Student: The target is an SCP2 domain-containing protein from Actinomycetes: MDPTLPLDLARLRAVLDGDPEFTLQARHLDTTIRVVIGETQSFRLVLRGGKVAEIDPVVTPFDSYDIQLAGSHEQWSALLAATPTAFYQDFYPAMLHHGFRIEGNMEMIMAYYPAIRRLGDLFRTVANDEVTA

The starting minibinder is: SMEEEVTKLIREIVNILKEQARGGPASEESVRNFFRAIVPSLLESGEIDEDTQKYMEENEDKFVSLMMEILAE

Folding the sequences together gives this model.
Amino acid sequence: MDPTLPLDLARLRAVLDGDPEFTLQARHLDTTIRVVIGETQSFRLVLRGGKVAEIDPVVTPFDSYDIQLAGSHEQWSALLAATPTAFYQDFYPAMLHHGFRIEGNMEMIMAYYPAIRRLGDLFRTVANDEVTA
Amino acid sequence: SMEEEVTKLIREIVNILKEQARGGPASEESVRNFFRAIVPSLLESGEIDEDTQKYMEENEDKFVSLMMEILAE
């Protein structure tokens, strides 16, 4: 029983491309991020120069990635809540305390964690965006 | 001690990332960026208090060096 979480990909592209903080933090990050939400929802986000080059809702186990943000539906629900519960304020405490997975290229994860953290904030914005109601 | 508590926390953090990453050390600048980003996150989540945050920020070079050592293990 894993209902789709409300991460509208067209809205996500608009929010990411329109956020000056994310664009600054991700300015030099050319990467493919795979997002995995439980067993039923996934997408692939390709970033170039701080902007969304591709966003693709079809992900297979064989798709390559540089960074993966992966967790159960319950973990993502808590991360995306407008007021996150304990240790779900961003991906890192969720990894430390709840087993959320931040996987991939070590240099990219560390160098661009400010961009990854902002990405989480913007996912939360999209998930709670009344425009999609 | 505060040093012992922070050292244990840093080691736990970096070891979890090492298990998930495809390996390799990160540059000192990248490790420093990561350290600076996680300290406010740890405070916000309640994992550390304000005194510990101050201690970590005042000893950034030491803990960045520790993280580099752990990544190289």

How does it sit?

Tutor: All structures and outcomes here are computed predictions, untested by experiment. The binder's first helix lies against target Tyr92, Met95 and Leu96, and the following loop meets target Gly104, Met106 and Glu107. Its second helix runs from target Met110 toward Asp90 and Arg117, while its third contributes Leu71.

Student: Binder Ser30, in helix 2, hydrogen-bonds to target Glu107 and rests against Met110 and Ala111. What does S30A do?

Tutor: The modelled interaction gets stronger, and this variant becomes the template, the base for further edits. Ala30 loses the hydrogen bond but keeps the packing, and binder Asn33 gains a hydrogen bond to target Ala111's backbone. Alanine probably suits both the helix and this nonpolar patch.

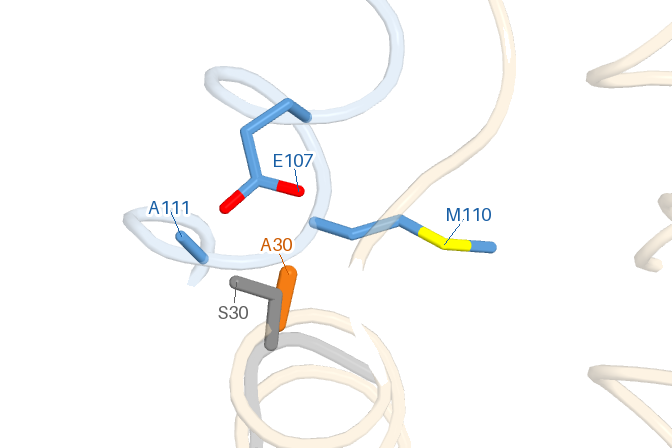
S30A is shown with the old side chain gray, the new one orange, and target Glu107, Met110 and Ala111 blue. Here and below, any dashes link polar atoms that lie close in one sampled model; the description keeps to bonds found in a majority of the models.

Student: And V14I/A21S? Binder Val14, in helix 1, has no steady contact, while loop residue Ala21 touches target Met106.

Tutor: Predicted binding is about the same, so the template stays. Ile14 grazes target Met110, and Ser21 only brushes target Gly104 and Met106.

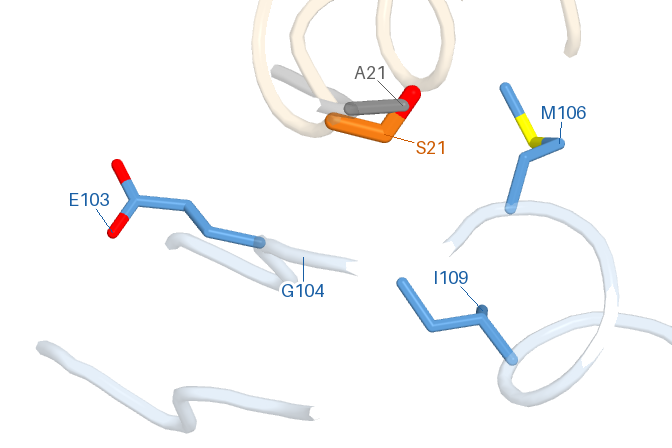
A21S is shown near target Gly104 and Met106.

Student: Binder Leu42, in helix 2, leans on target Tyr92. What about L42V?

Tutor: The predicted effect is neutral, and leucine stays. Valine still meets that ring, apparently an equivalent nonpolar contact.

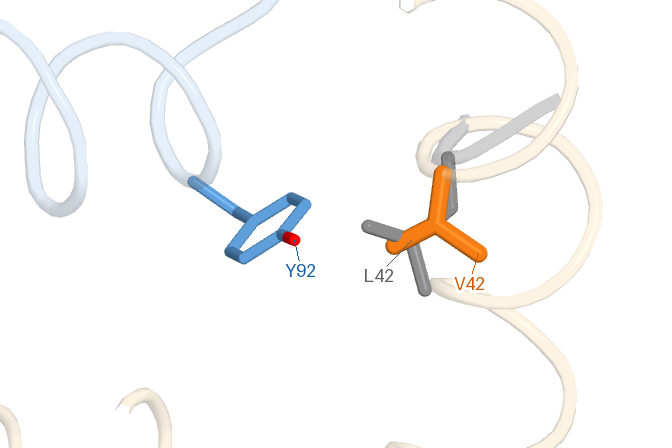
L42V is shown beside target Tyr92.

Student: A21E/A30E replaces the alanines against target Met106, Met110 and Ala111. What happens?

Tutor: The modelled interaction gets far weaker, and the pair is dropped. The binder can no longer be placed reliably. Larger, charged side chains may fit poorly on this nonpolar surface near target Glu107, but neither edit can be blamed alone.

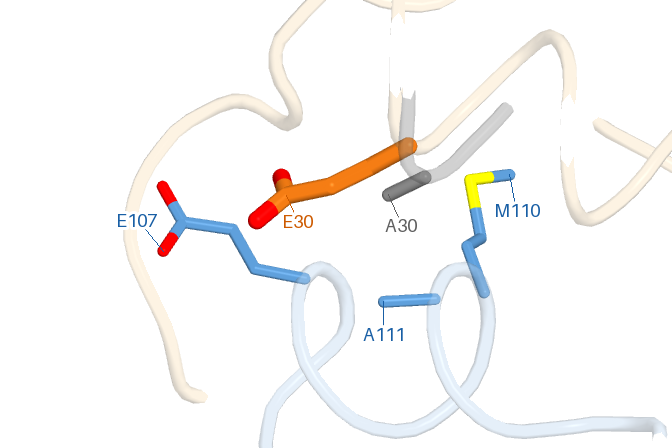
A30E is shown with target Glu107, Met110 and Ala111.

Student: What about A21Y/G23I? In the binder's loop, Ala21 rests on target Met106 and Gly23 skims it.

Tutor: This is predicted to diminish binding greatly, so the template stands. Both new residues contact target Met106, but binder Arg22 loses its contacts with target Tyr65 and Gly104, including a backbone hydrogen bond. Added bulk or lost glycine flexibility may displace the loop.

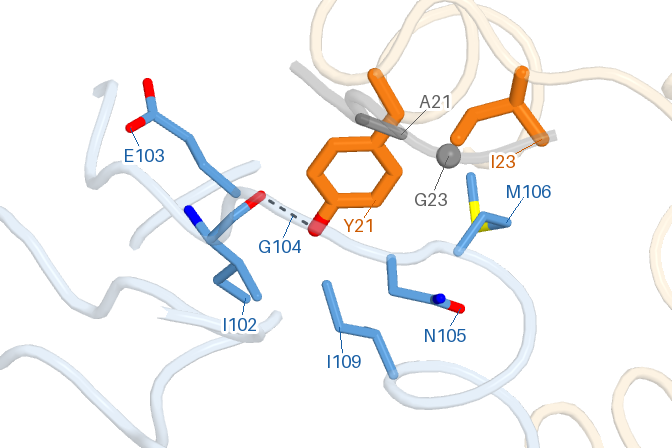
A21Y/G23I is shown with target Gly104, Asn105 and Met106.

Student: Binder Ile16, in helix 1, covers target Met95 and Leu96, and the loop's Pro25 grazes target Glu107. How does I16K/P25K fare?

Tutor: The predicted effect is positive, making this the template. Lys16 keeps target Met95, Lys25 brushes target Met106 and Glu107, and helix 1 loses packing against target Leu96. These contacts don't explain the gain, and neither edit can take sole credit.

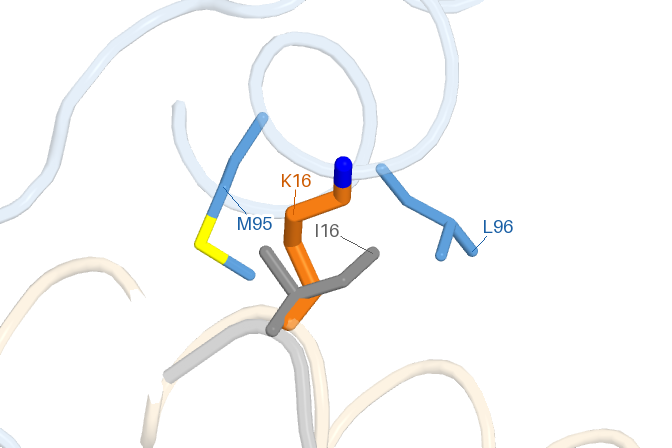
I16K is shown with target Met95 and Leu96.

Student: And L71V, where the helix 3 leucine touches target Met106 and Met110?

Tutor: The modelled interaction holds steady, and leucine remains. Val71 reaches only target Met110, but binder Lys18 and Val31 pick up contacts with these methionines, perhaps compensating.

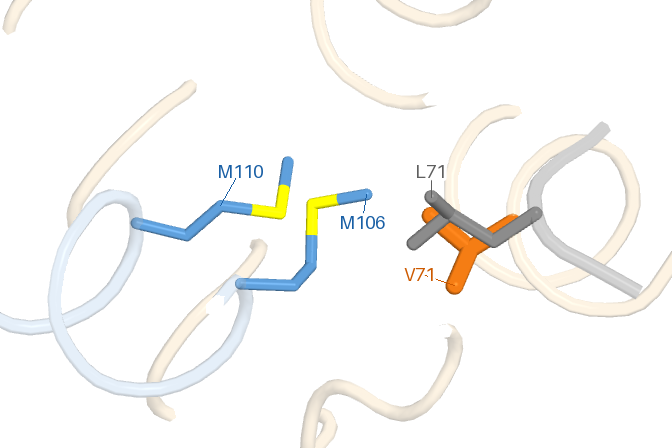
L71V is shown with target Met106 and Met110.

Student: Binder Leu42 now touches target Tyr92 and hydrogen-bonds to it through the backbone. What does L42S do?

Tutor: It is predicted to boost binding and joins the template. Ser42 both touches and hydrogen-bonds to target Tyr92. Binder Pro40 and Ser41 gain contact with target Arg117, and binder Ser45 with target Gln89. Since valine changed little, a still smaller, polar residue may be what lets the helix settle closer.

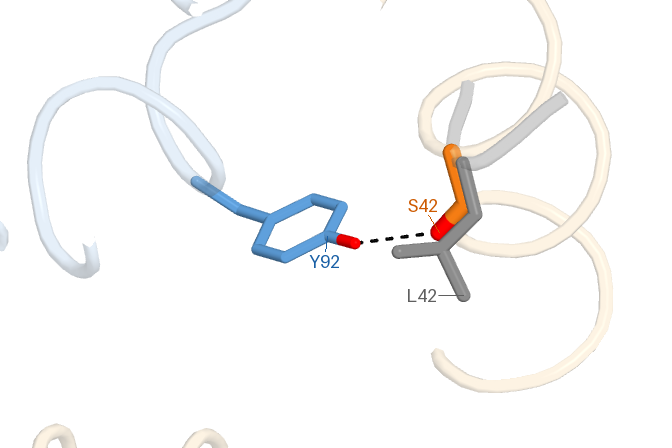
L42S is shown beside target Tyr92.

Student: Binder Lys18, in helix 1, hardly reaches target Met106. What about K18N?

Tutor: Predicted binding scarcely moves, so lysine stays. Asn18 is just as peripheral.

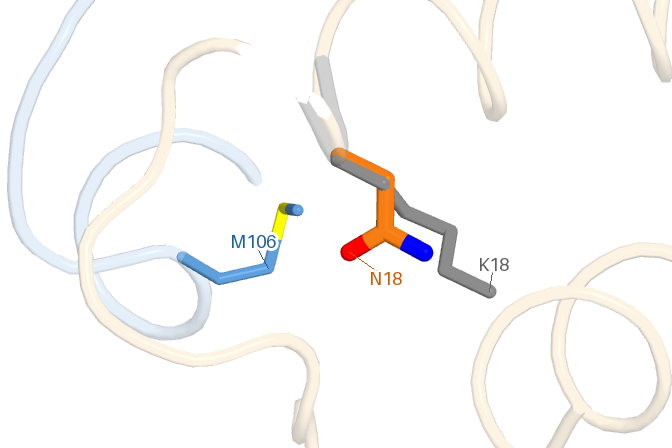
K18N is shown near target Met106.

Student: And Q20D? Binder Gln20, in helix 1, lies on target Met95 and hydrogen-bonds to Ile102's backbone.

Tutor: The predicted effect is neutral, and glutamine remains. Asp20 loses both contacts and sits against target Glu103, a like charge. The contacts don't explain why this is tolerated.

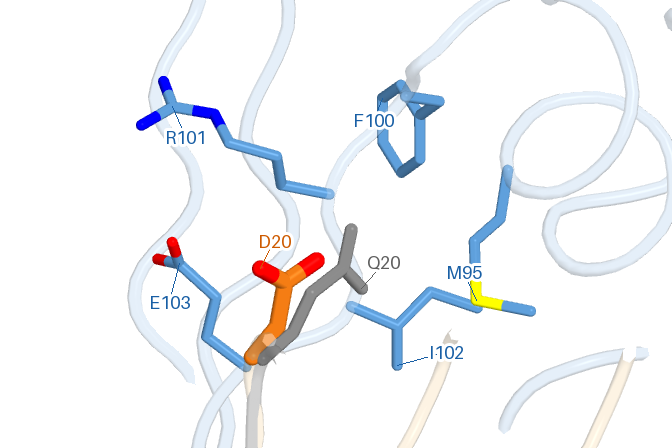
Q20D is shown with target Met95, Ile102 and Glu103.

Student: Binder loop residue Arg22 touches target Tyr65 and Gly104, bonding backbone to backbone with the latter. What does R22W give?

Tutor: No real change in predicted binding, so it isn't kept. Trp22 preserves those contacts, touches target Asn105 and adds a backbone bond to target Met106. The backbone may matter more here than the side chain.

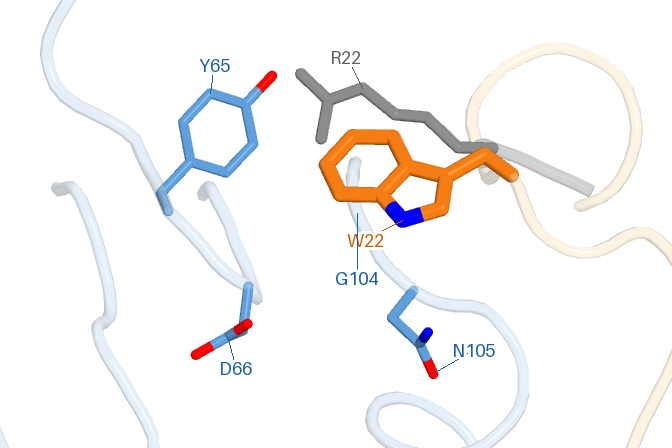
R22W is shown with target Tyr65, Gly104 and Asn105.

Student: K25D reverses a loop charge that brushes target Met106 and Glu107. Does that matter?

Tutor: The modelled interaction is much the same, and lysine stays. Asp25 makes the same faint contacts, which argues against charge attraction here explaining the earlier gain.

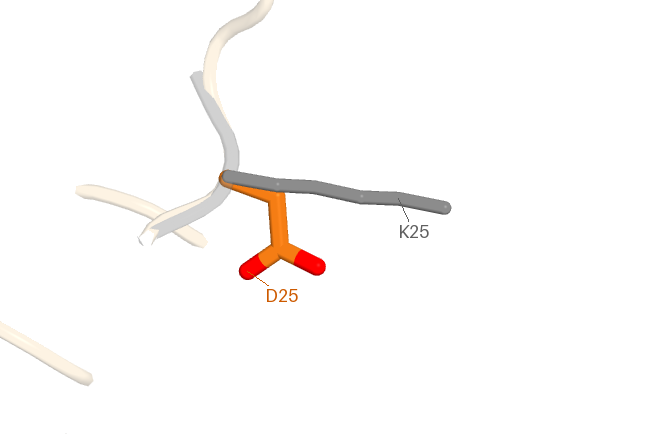
K25D is shown with no target residue close enough to draw.

Student: What about K16V/Q20S? Both old residues touch target Met95, and binder Gln20 bonds to target Ile102.

Tutor: Predicted binding stays level, leaving the template unchanged. Val16 covers target Met95 and Leu96, while Ser20 keeps the hydrogen bond but loses its packing. Gains and losses may cancel.

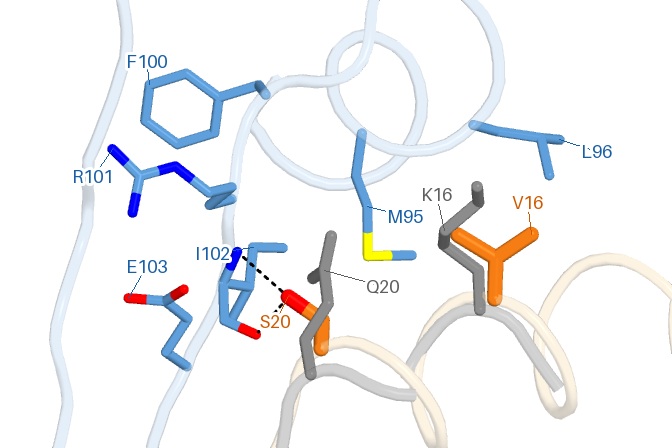
K16V/Q20S is shown with target Met95, Leu96 and Ile102.

Student: And I10L/R22W? Binder Ile10, in helix 1, has no steady contact, while Arg22 meets target Tyr65 and Gly104.

Tutor: The predicted effect is negligible, and neither is kept. Leu10 also lacks steady contact, and Trp22 repeats its earlier interactions.

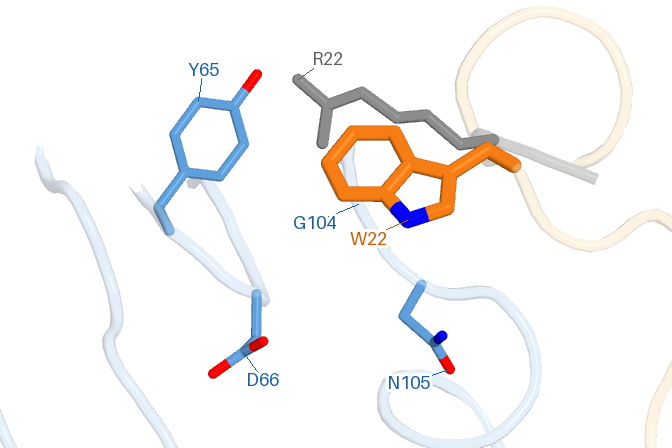
R22W is shown near target Tyr65, Asp66, Gly104 and Asn105.

Student: Binder Pro40, in helix 2, rests against target Arg117. How does P40N do?

Tutor: About equally in predicted binding, so proline stays. Asn40 only grazes target Arg117, and binder Ser41 and Ser42 lose some packing. Removing a proline from a helix might offset that.

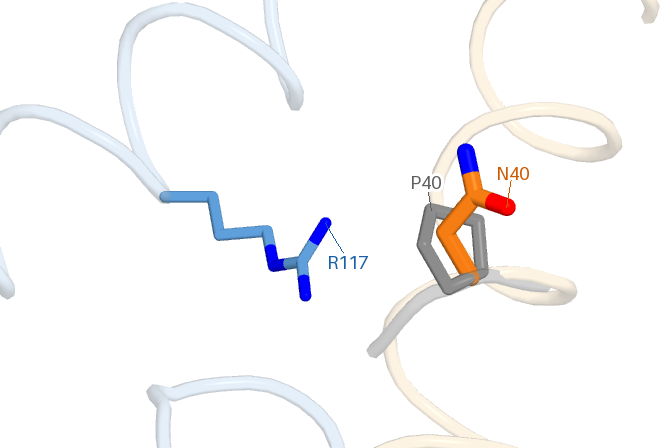
P40N is shown beside target Arg117.

Student: Binder Glu12, in helix 1, now just skims target Leu96. What about E12M?

Tutor: The modelled interaction is essentially unchanged, and glutamate remains. Met12 also only skims that leucine, probably too lightly to benefit from being nonpolar.

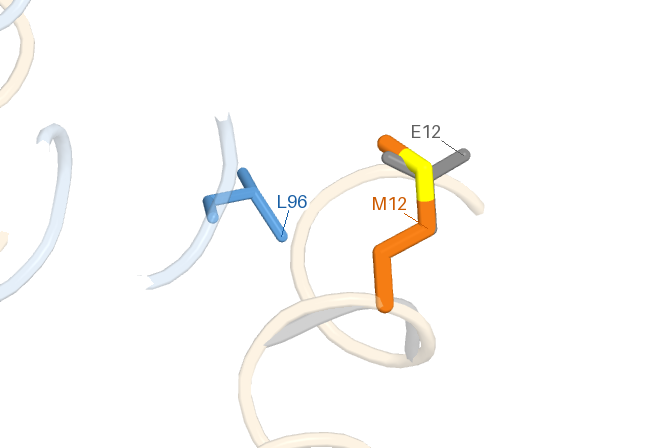
E12M is shown near target Leu96.

Student: Which design comes out best?

Tutor: The one carrying S30A/I16K/P25K/L42S, with a confidently modelled interface and far stronger predicted binding than the start: SMEEEVTKLIREIVNKLKEQARGGKASEEAVRNFFRAIVPSSLESGEIDEDTQKYMEENEDKFVSLMMEILAE

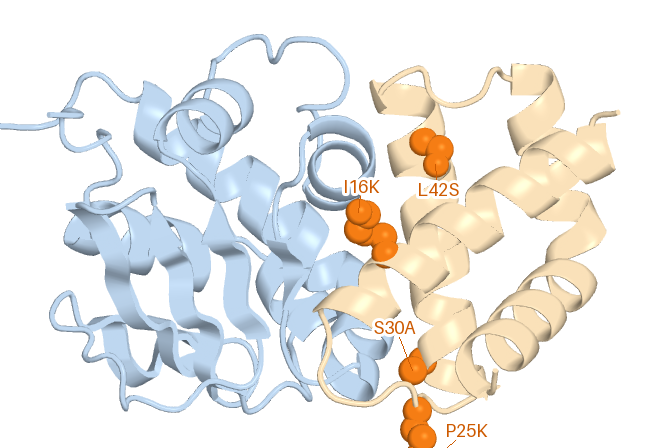
The final complex shows the target pale blue, the binder pale orange, and the side chains changed by S30A/I16K/P25K/L42S as orange spheres.

Student: So what does this target want from a binder?

Tutor: The predictions favor small residues at two places on helix 2: alanine at 30, against target Met110 and Ala111, and serine at 42, hydrogen-bonded to target Tyr92. They also favor binder Lys16 and Lys25 as a pair, though neither charge appears essential.

Nonpolar binder residues Ile13, Leu17, Phe34 and Ile38 cover the target's tyrosines and methionines, while binder Ser27, Ser41 and Glu44 make polar links to target Glu107, Asp90 and Arg117, respectively. No variant tests these positions. Binder positions 20 and 22 hydrogen-bond to the target's backbone but tolerate other side chains.

The predictions favor keeping binder position 21 small, and avoiding glutamates together at 21 and 30 or bulky residues together at 21 and 23.